Side-chain recognition between a minibinder and a SWIM-type domain-containing protein

The starting design is a 66-residue minibinder modelled against a SWIM-type domain-containing protein from Actinomycetes. All structures and outcomes described here come from computation, and none has been checked by experiment.

Target sequence: MADNEFGYTTWGMDWVRLAEPLRQTRPDPLLPRARSIARNDGVHAVTEGRIVRAQIHRGGQASVTHIELTPLARTAVTALTGIVGVEPTLLTDEMHAAARAADIPVAPELAAIDCSCSARTARCVHVLATFYDLARRVDEDPRLSLDLQGFDHPDHGAAPGDSGGAPETPRWIPLNTLDPAMFFEV

Starting design: QTAEEFGEIFFSLVRERARRRGGSEEKAERIFLSPRLAFIFRPKYRRYRRRGDLEEFLRSLRRRFQ

The binder sits across two regions of the target. Its first helix lies along the C-terminal segment, where binder F6, F10, F11 and V14 meet a hydrophobic surface formed by target L175, L178, P180, F183 and F184. Binder I31 and L33, in a loop and a short strand, form backbone hydrogen bonds with target L175 and I173. The third helix reaches across a target sheet bearing R53, V64, H66 and D114 to the loop at S116–R120, while the fourth helix adds salt bridges. Each new design is made from the best design so far and compared with it.

1. The replacements A3S, Y45M and E56A are together predicted to be deleterious. In the starting design, binder A3 and Y45 both rest against target F184, and binder E56 pairs with target R120. Losing an aromatic ring and a salt bridge could be costly, but the variant has no reliable modelled pose in which to check this.

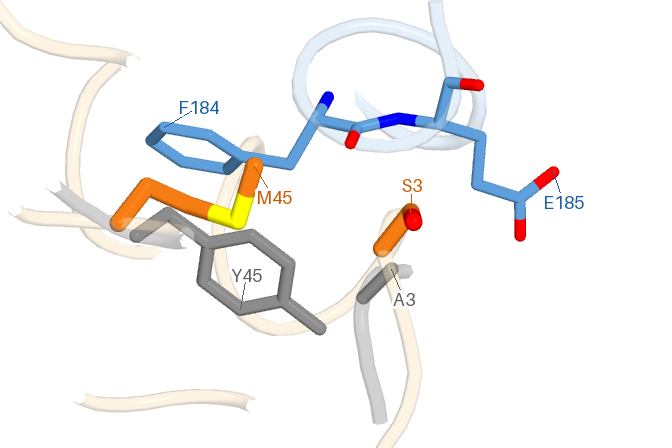
A3S and Y45M are laid onto the earlier pose near target F184 and E185, with old side chains gray, new ones orange and target residues blue. Here and below, any dashes link polar atoms that lie close in one sampled model; the text follows the consensus of the predictions, so the two can differ.

2. With K44R and R46Q, the design underperforms in silico. Both positions lie in the third helix, where binder K44 contacts target S116 and binder R46 only grazes target V186. The variant cannot be placed with confidence, and these modest contacts do not explain why.

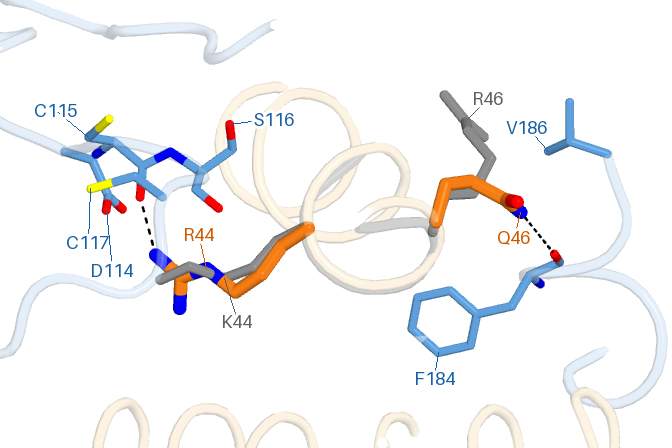
K44R and R46Q are shown with target D114–C117, F184 and V186.

3. Combining E4I, A28T and R36T is predicted to be strongly deleterious. Binder E4 lies against target A181 and binder R36 against target H66, whereas binder A28 makes no lasting contact. All three new residues are β-branched and tend to suit helices poorly, which may matter at these helical positions. No dependable pose emerges.

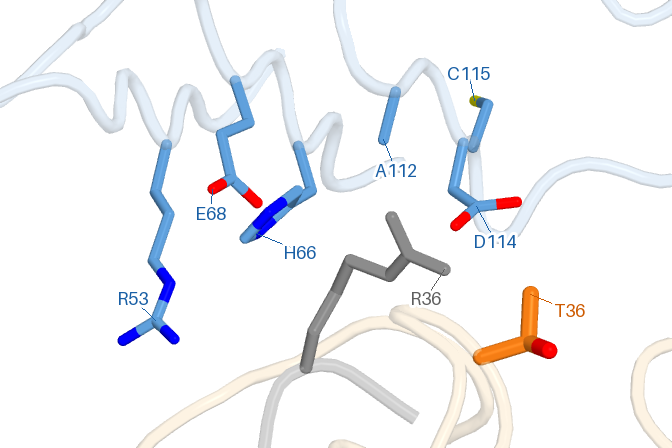
R36T is overlaid on the earlier pose among target R53, H66, E68 and D114.

4. The design carrying L33F and F41M underperforms the starting design in silico. Binder L33 pairs its backbone with target I173 and packs against target F183, while binder F41 touches target F184. A rigid ring at position 33 might crowd the strand pairing, although the variant's placement is too uncertain to tell.

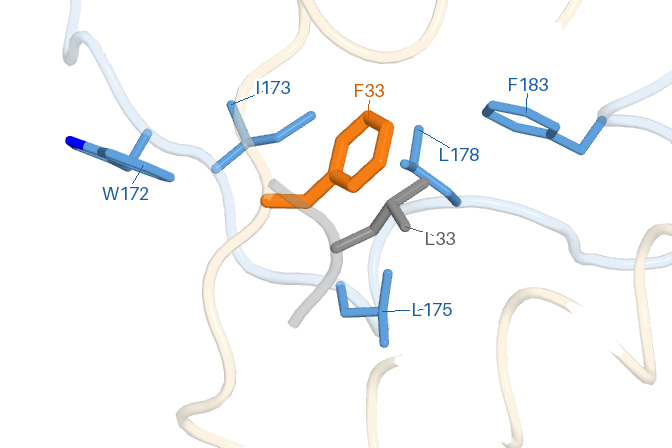
L33F appears beside target I173, L175, L178 and F183.

5. P43I with R46L is predicted to be highly beneficial, and this becomes the best design so far. The pose shifts. Where binder P43 touched target V64, I43 packs along target D114, C115 and S116, and binder L46 settles against target S116 and V186. Binder R47 gains a salt bridge to target D114 and a hydrogen bond to the C115 backbone, while binder R36 leaves target H66 to pair with E68. Removing a proline may regularize the third helix, and both new side chains offer nonpolar packing, but their contributions cannot be separated.

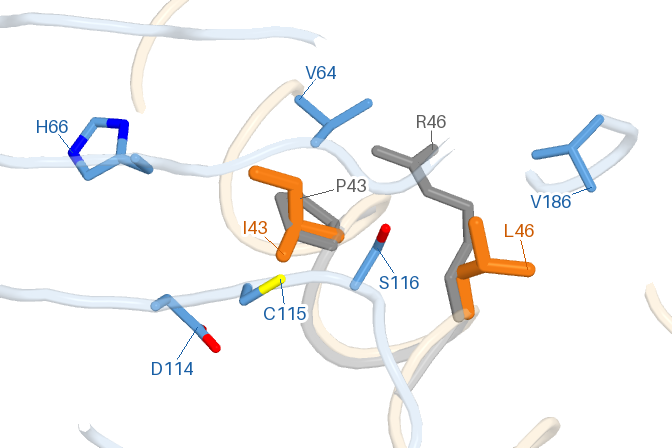
P43I and R46L are shown near target V64, D114–S116 and V186, with the old binder laid onto the new pose.

6. F10R and R36A give a design that underperforms in silico, and the pose is different. Binder F10 packs against target F183 and F184, whereas R10 finds no stable partner. Binder R36 forms salt bridges with target E68 and D162, whereas A36 merely touches target R53. The loss of either the aromatic packing or the charge pairing could account for the result.

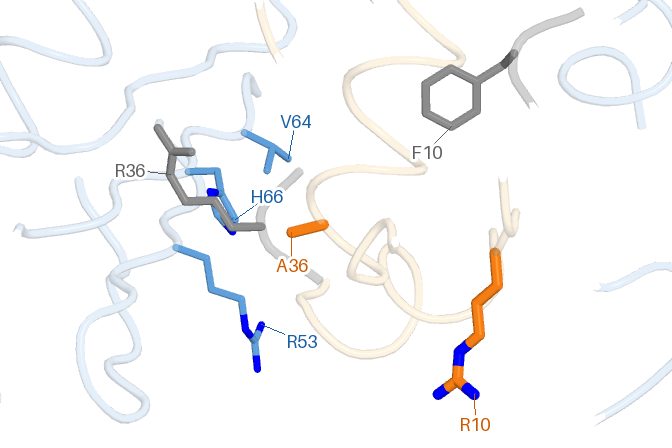
R36A and F10R are shown with target R53, V64 and H66, the old binder laid onto the new pose.

7. The pair E8R and L33I is predicted to be severely deleterious. Before replacement, binder E8 lies against target P180, and binder L33 contacts target L175 and F183. One change reverses a charge on the first helix and the other moves a branch point on the strand. Without a credible pose, neither can be singled out.

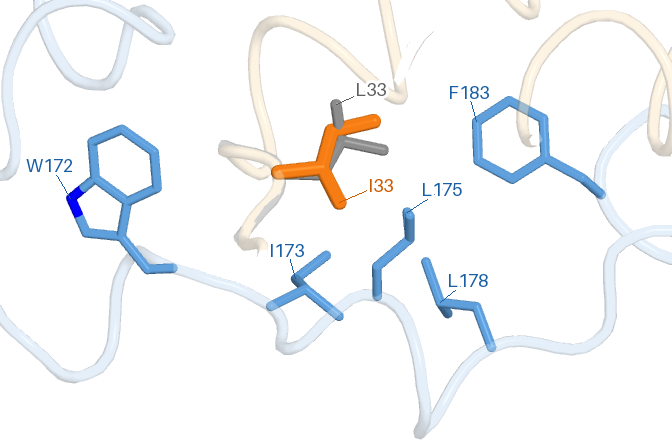
L33I is overlaid on the earlier pose beside target I173, L175, L178 and F183.

8. F6M and I40V are predicted to be neutral and are not kept. Binder M6 still packs against target F184, and binder V40 against target H66, while binder I43 adds a contact with target V64. Both positions appear to accept another hydrophobic side chain of roughly similar size.

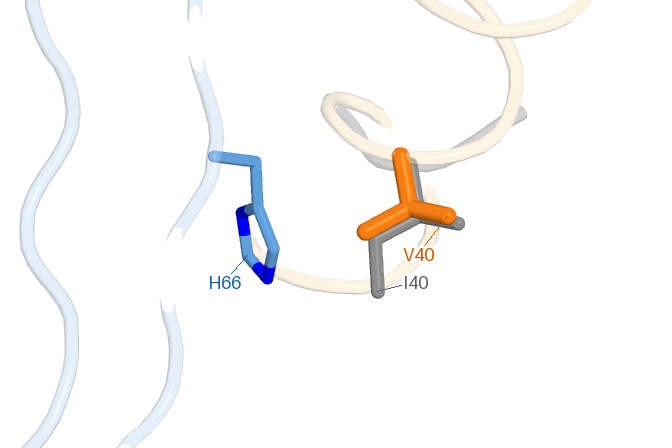
I40V is shown against target H66.

9. A design with A3G, L33F and R51E underperforms by a wide margin in silico, and its pose is unresolved. Glycine removes the methyl group with which binder A3 meets target F184 and E185. Glutamate cannot reproduce the side-chain hydrogen bond that binder R51 donates to the backbone of target A119. Phenylalanine at binder position 33 has now appeared in two weaker designs, though never alone.

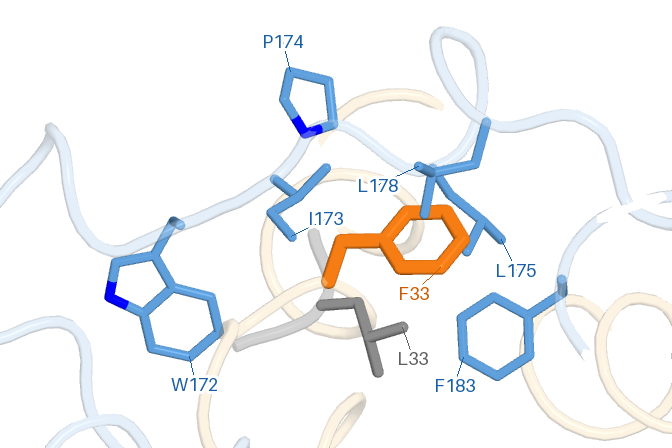
L33F is laid onto the earlier pose with target W172–L175, L178 and F183.

10. With G7A and P35E, the design outperforms the best design so far in silico and takes its place. Binder G7 scarcely reaches the target, but the methyl group of A7 packs against target P180, F183 and F184. Binder P35 offered only packing, whereas E35 forms salt bridges with target R53 and R171 and a backbone hydrogen bond with R171. Filling a small hollow and freeing a backbone amide beside a basic patch are both plausible gains, even though binder F10 loses touch with target F184.

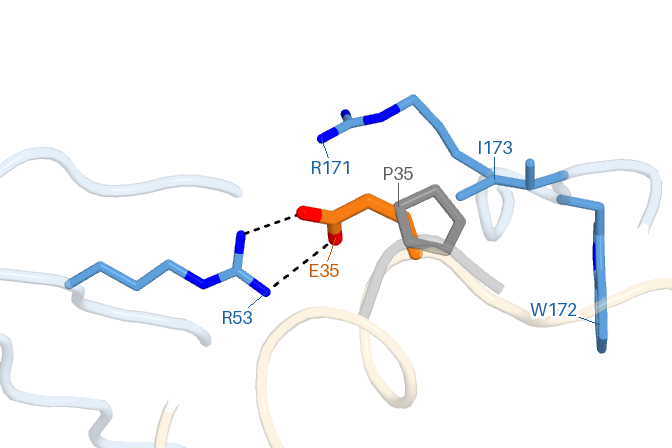
P35E is shown with target R53, R171, W172 and I173.

11. The replacements F32E, L33I and F41M are together predicted to be beneficial, and all are carried forward. Binder E32 lies along target W172, I173 and P174, as F32 did. Binder I33 preserves the backbone bond to target I173 and the contact with L175, but trades F183 for L178. Binder position 41 remains marginal to the interface. Isoleucine's preference for strands may help, though the contacts do not clearly explain the gain. L33I and F41M also occurred in designs 7 and 4, so their effects may depend on context, or their earlier companions may have caused those losses.

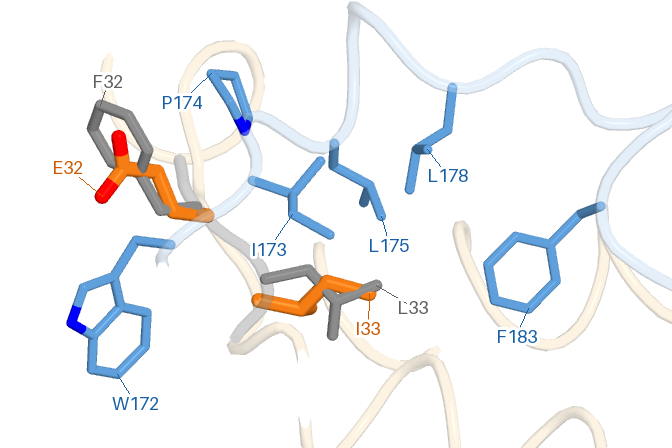
L33I and F32E appear alongside target W172–L175, L178 and F183.

12. R15F with R42Q is predicted to be strongly deleterious. Binder R15 rests on target L175, while binder R42 packs against target F183 and F184 and donates a hydrogen bond to the F183 backbone. The shorter glutamine may fail to span that distance, but no trustworthy pose is available, and R15F may contribute too.

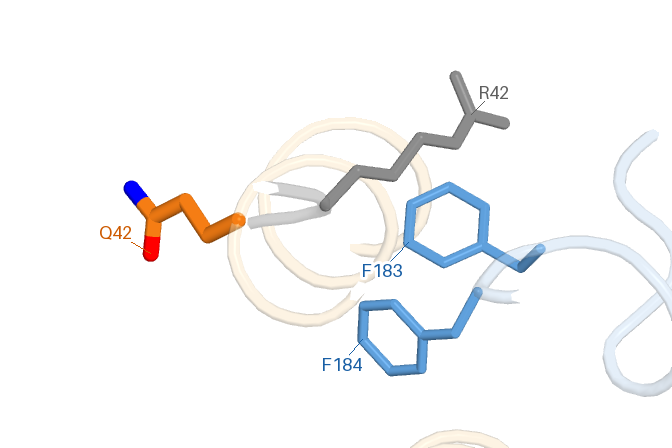
R42Q is overlaid on the earlier pose next to target F183 and F184.

13. E35D and I43L leave the design essentially level in silico and are not adopted. Binder D35 retains the backbone bond to target R171 but loses both salt bridges. Binder L43 keeps the packing on target D114–S116 and adds V64. Either the salt bridges matter less than the backbone bond, or the added packing offsets their loss.

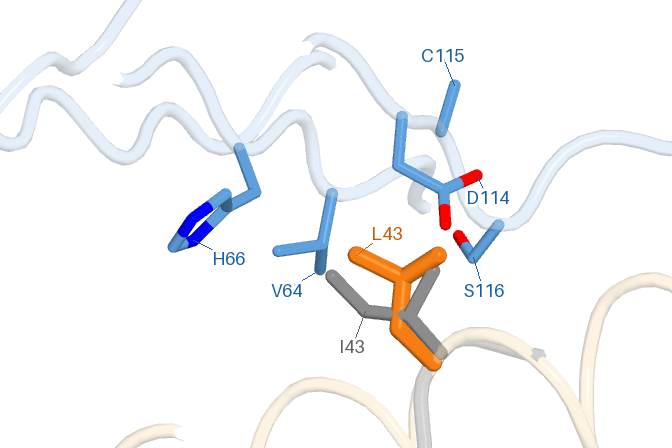
I43L is shown with target V64, H66 and D114–S116.

14. When E35D is combined with R47W, the design underperforms sharply in silico. Binder R47 pairs with target D114 and hydrogen-bonds to the C115 backbone, whereas W47 turns toward target H57 and G60–A62. The pose shifts, and binder R36 exchanges target E68 for D114. Since E35D is tolerated in design 13, albeit alongside I43L, R47W is the likelier cause, suggesting that its new contacts cannot replace the arginine's polar anchor.

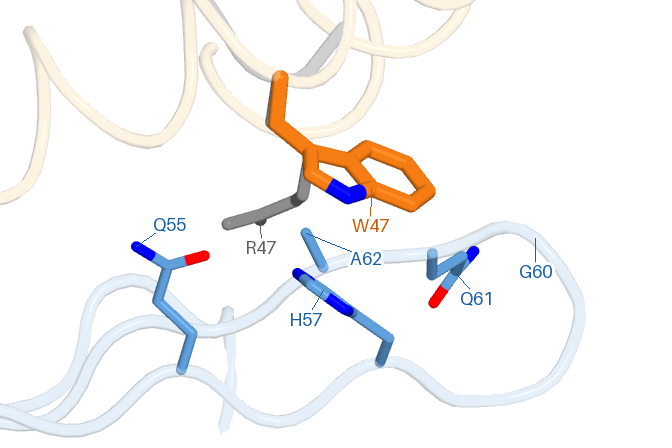
R47W is shown near target H57, G60, Q61 and A62, with the old binder laid onto the new pose.

15. A7W and S34M are predicted to be highly deleterious as a pair. Binder A7 fits among target P180, F183 and F184, and binder S34 lies against target W172. An indole ring probably exceeds the space that accommodates a methyl group, although the variant has no convincing pose and methionine adds bulk as well.

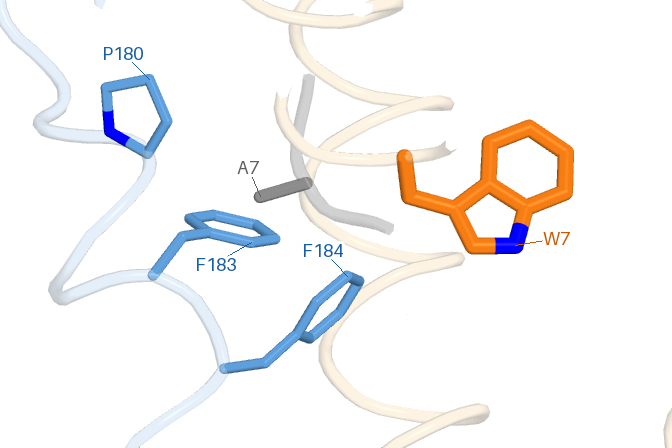
A7W is laid onto the earlier pose among target P180, F183 and F184.

16. The design with E4A, R36G and R51K underperforms substantially in silico, with a shifted pose. Binder A4 keeps target A181 but loses P180, and binder G36 gives up the salt bridge to target E68. Binder K51 hydrogen-bonds only to target S118, whereas R51 reached the backbones of both S118 and A119. Binder E35 and F39 also lose target R53. Together these changes suggest a loosened third helix, to which glycine's flexibility may contribute.

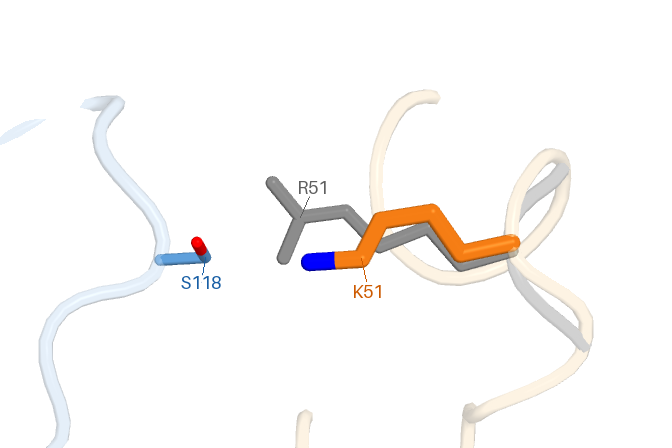
R51K is shown beside target S118, with the old binder laid onto the new pose.

The best design overall is design 11, which carries G7A, F32E, L33I, P35E, F41M, P43I and R46L. It far outperforms the starting design in silico, and its interface is predicted with confidence.

Final design: QTAEEFAEIFFSLVRERARRRGGSEEKAERIEISERLAFIMRIKYLRYRRRGDLEEFLRSLRRRFQ

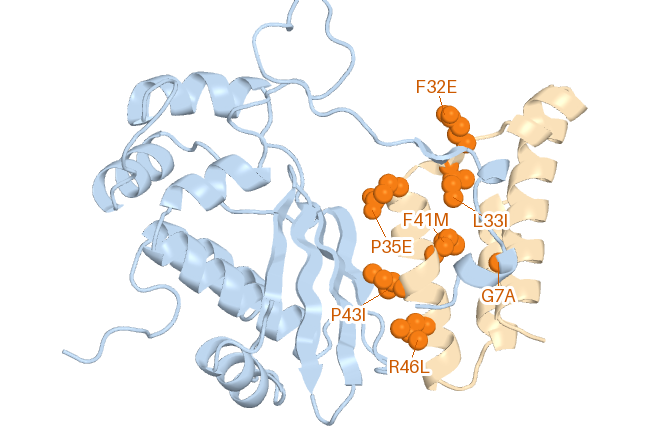
The final complex has the target in pale blue, the binder in pale orange and the side chains that differ from the start as orange spheres.

Against the target's C-terminal segment, the predictions favor a hydrophobic face built from binder F10 and F11, a small alanine at position 7, and phenylalanine or methionine at position 6. They also favor backbone pairing through binder positions 31, 33 and 35, with an aliphatic side chain at 33 and an acidic one at 35, near target R53 and R171. Along the third helix, the preferred pattern combines aliphatic residues at binder positions 40, 43 and 46 with arginines at 36, 42, 47 and 51, which reach target E68, the F183 backbone, D114 and the S118–A119 backbone, respectively.

The models argue against prolines at binder positions 35 and 43, bulky rings at 7, 33 and 47, a charge at 10, and removal of those arginines. Because every replacement was made in combination with others, these are inferred preferences, with the clearest support for keeping R47.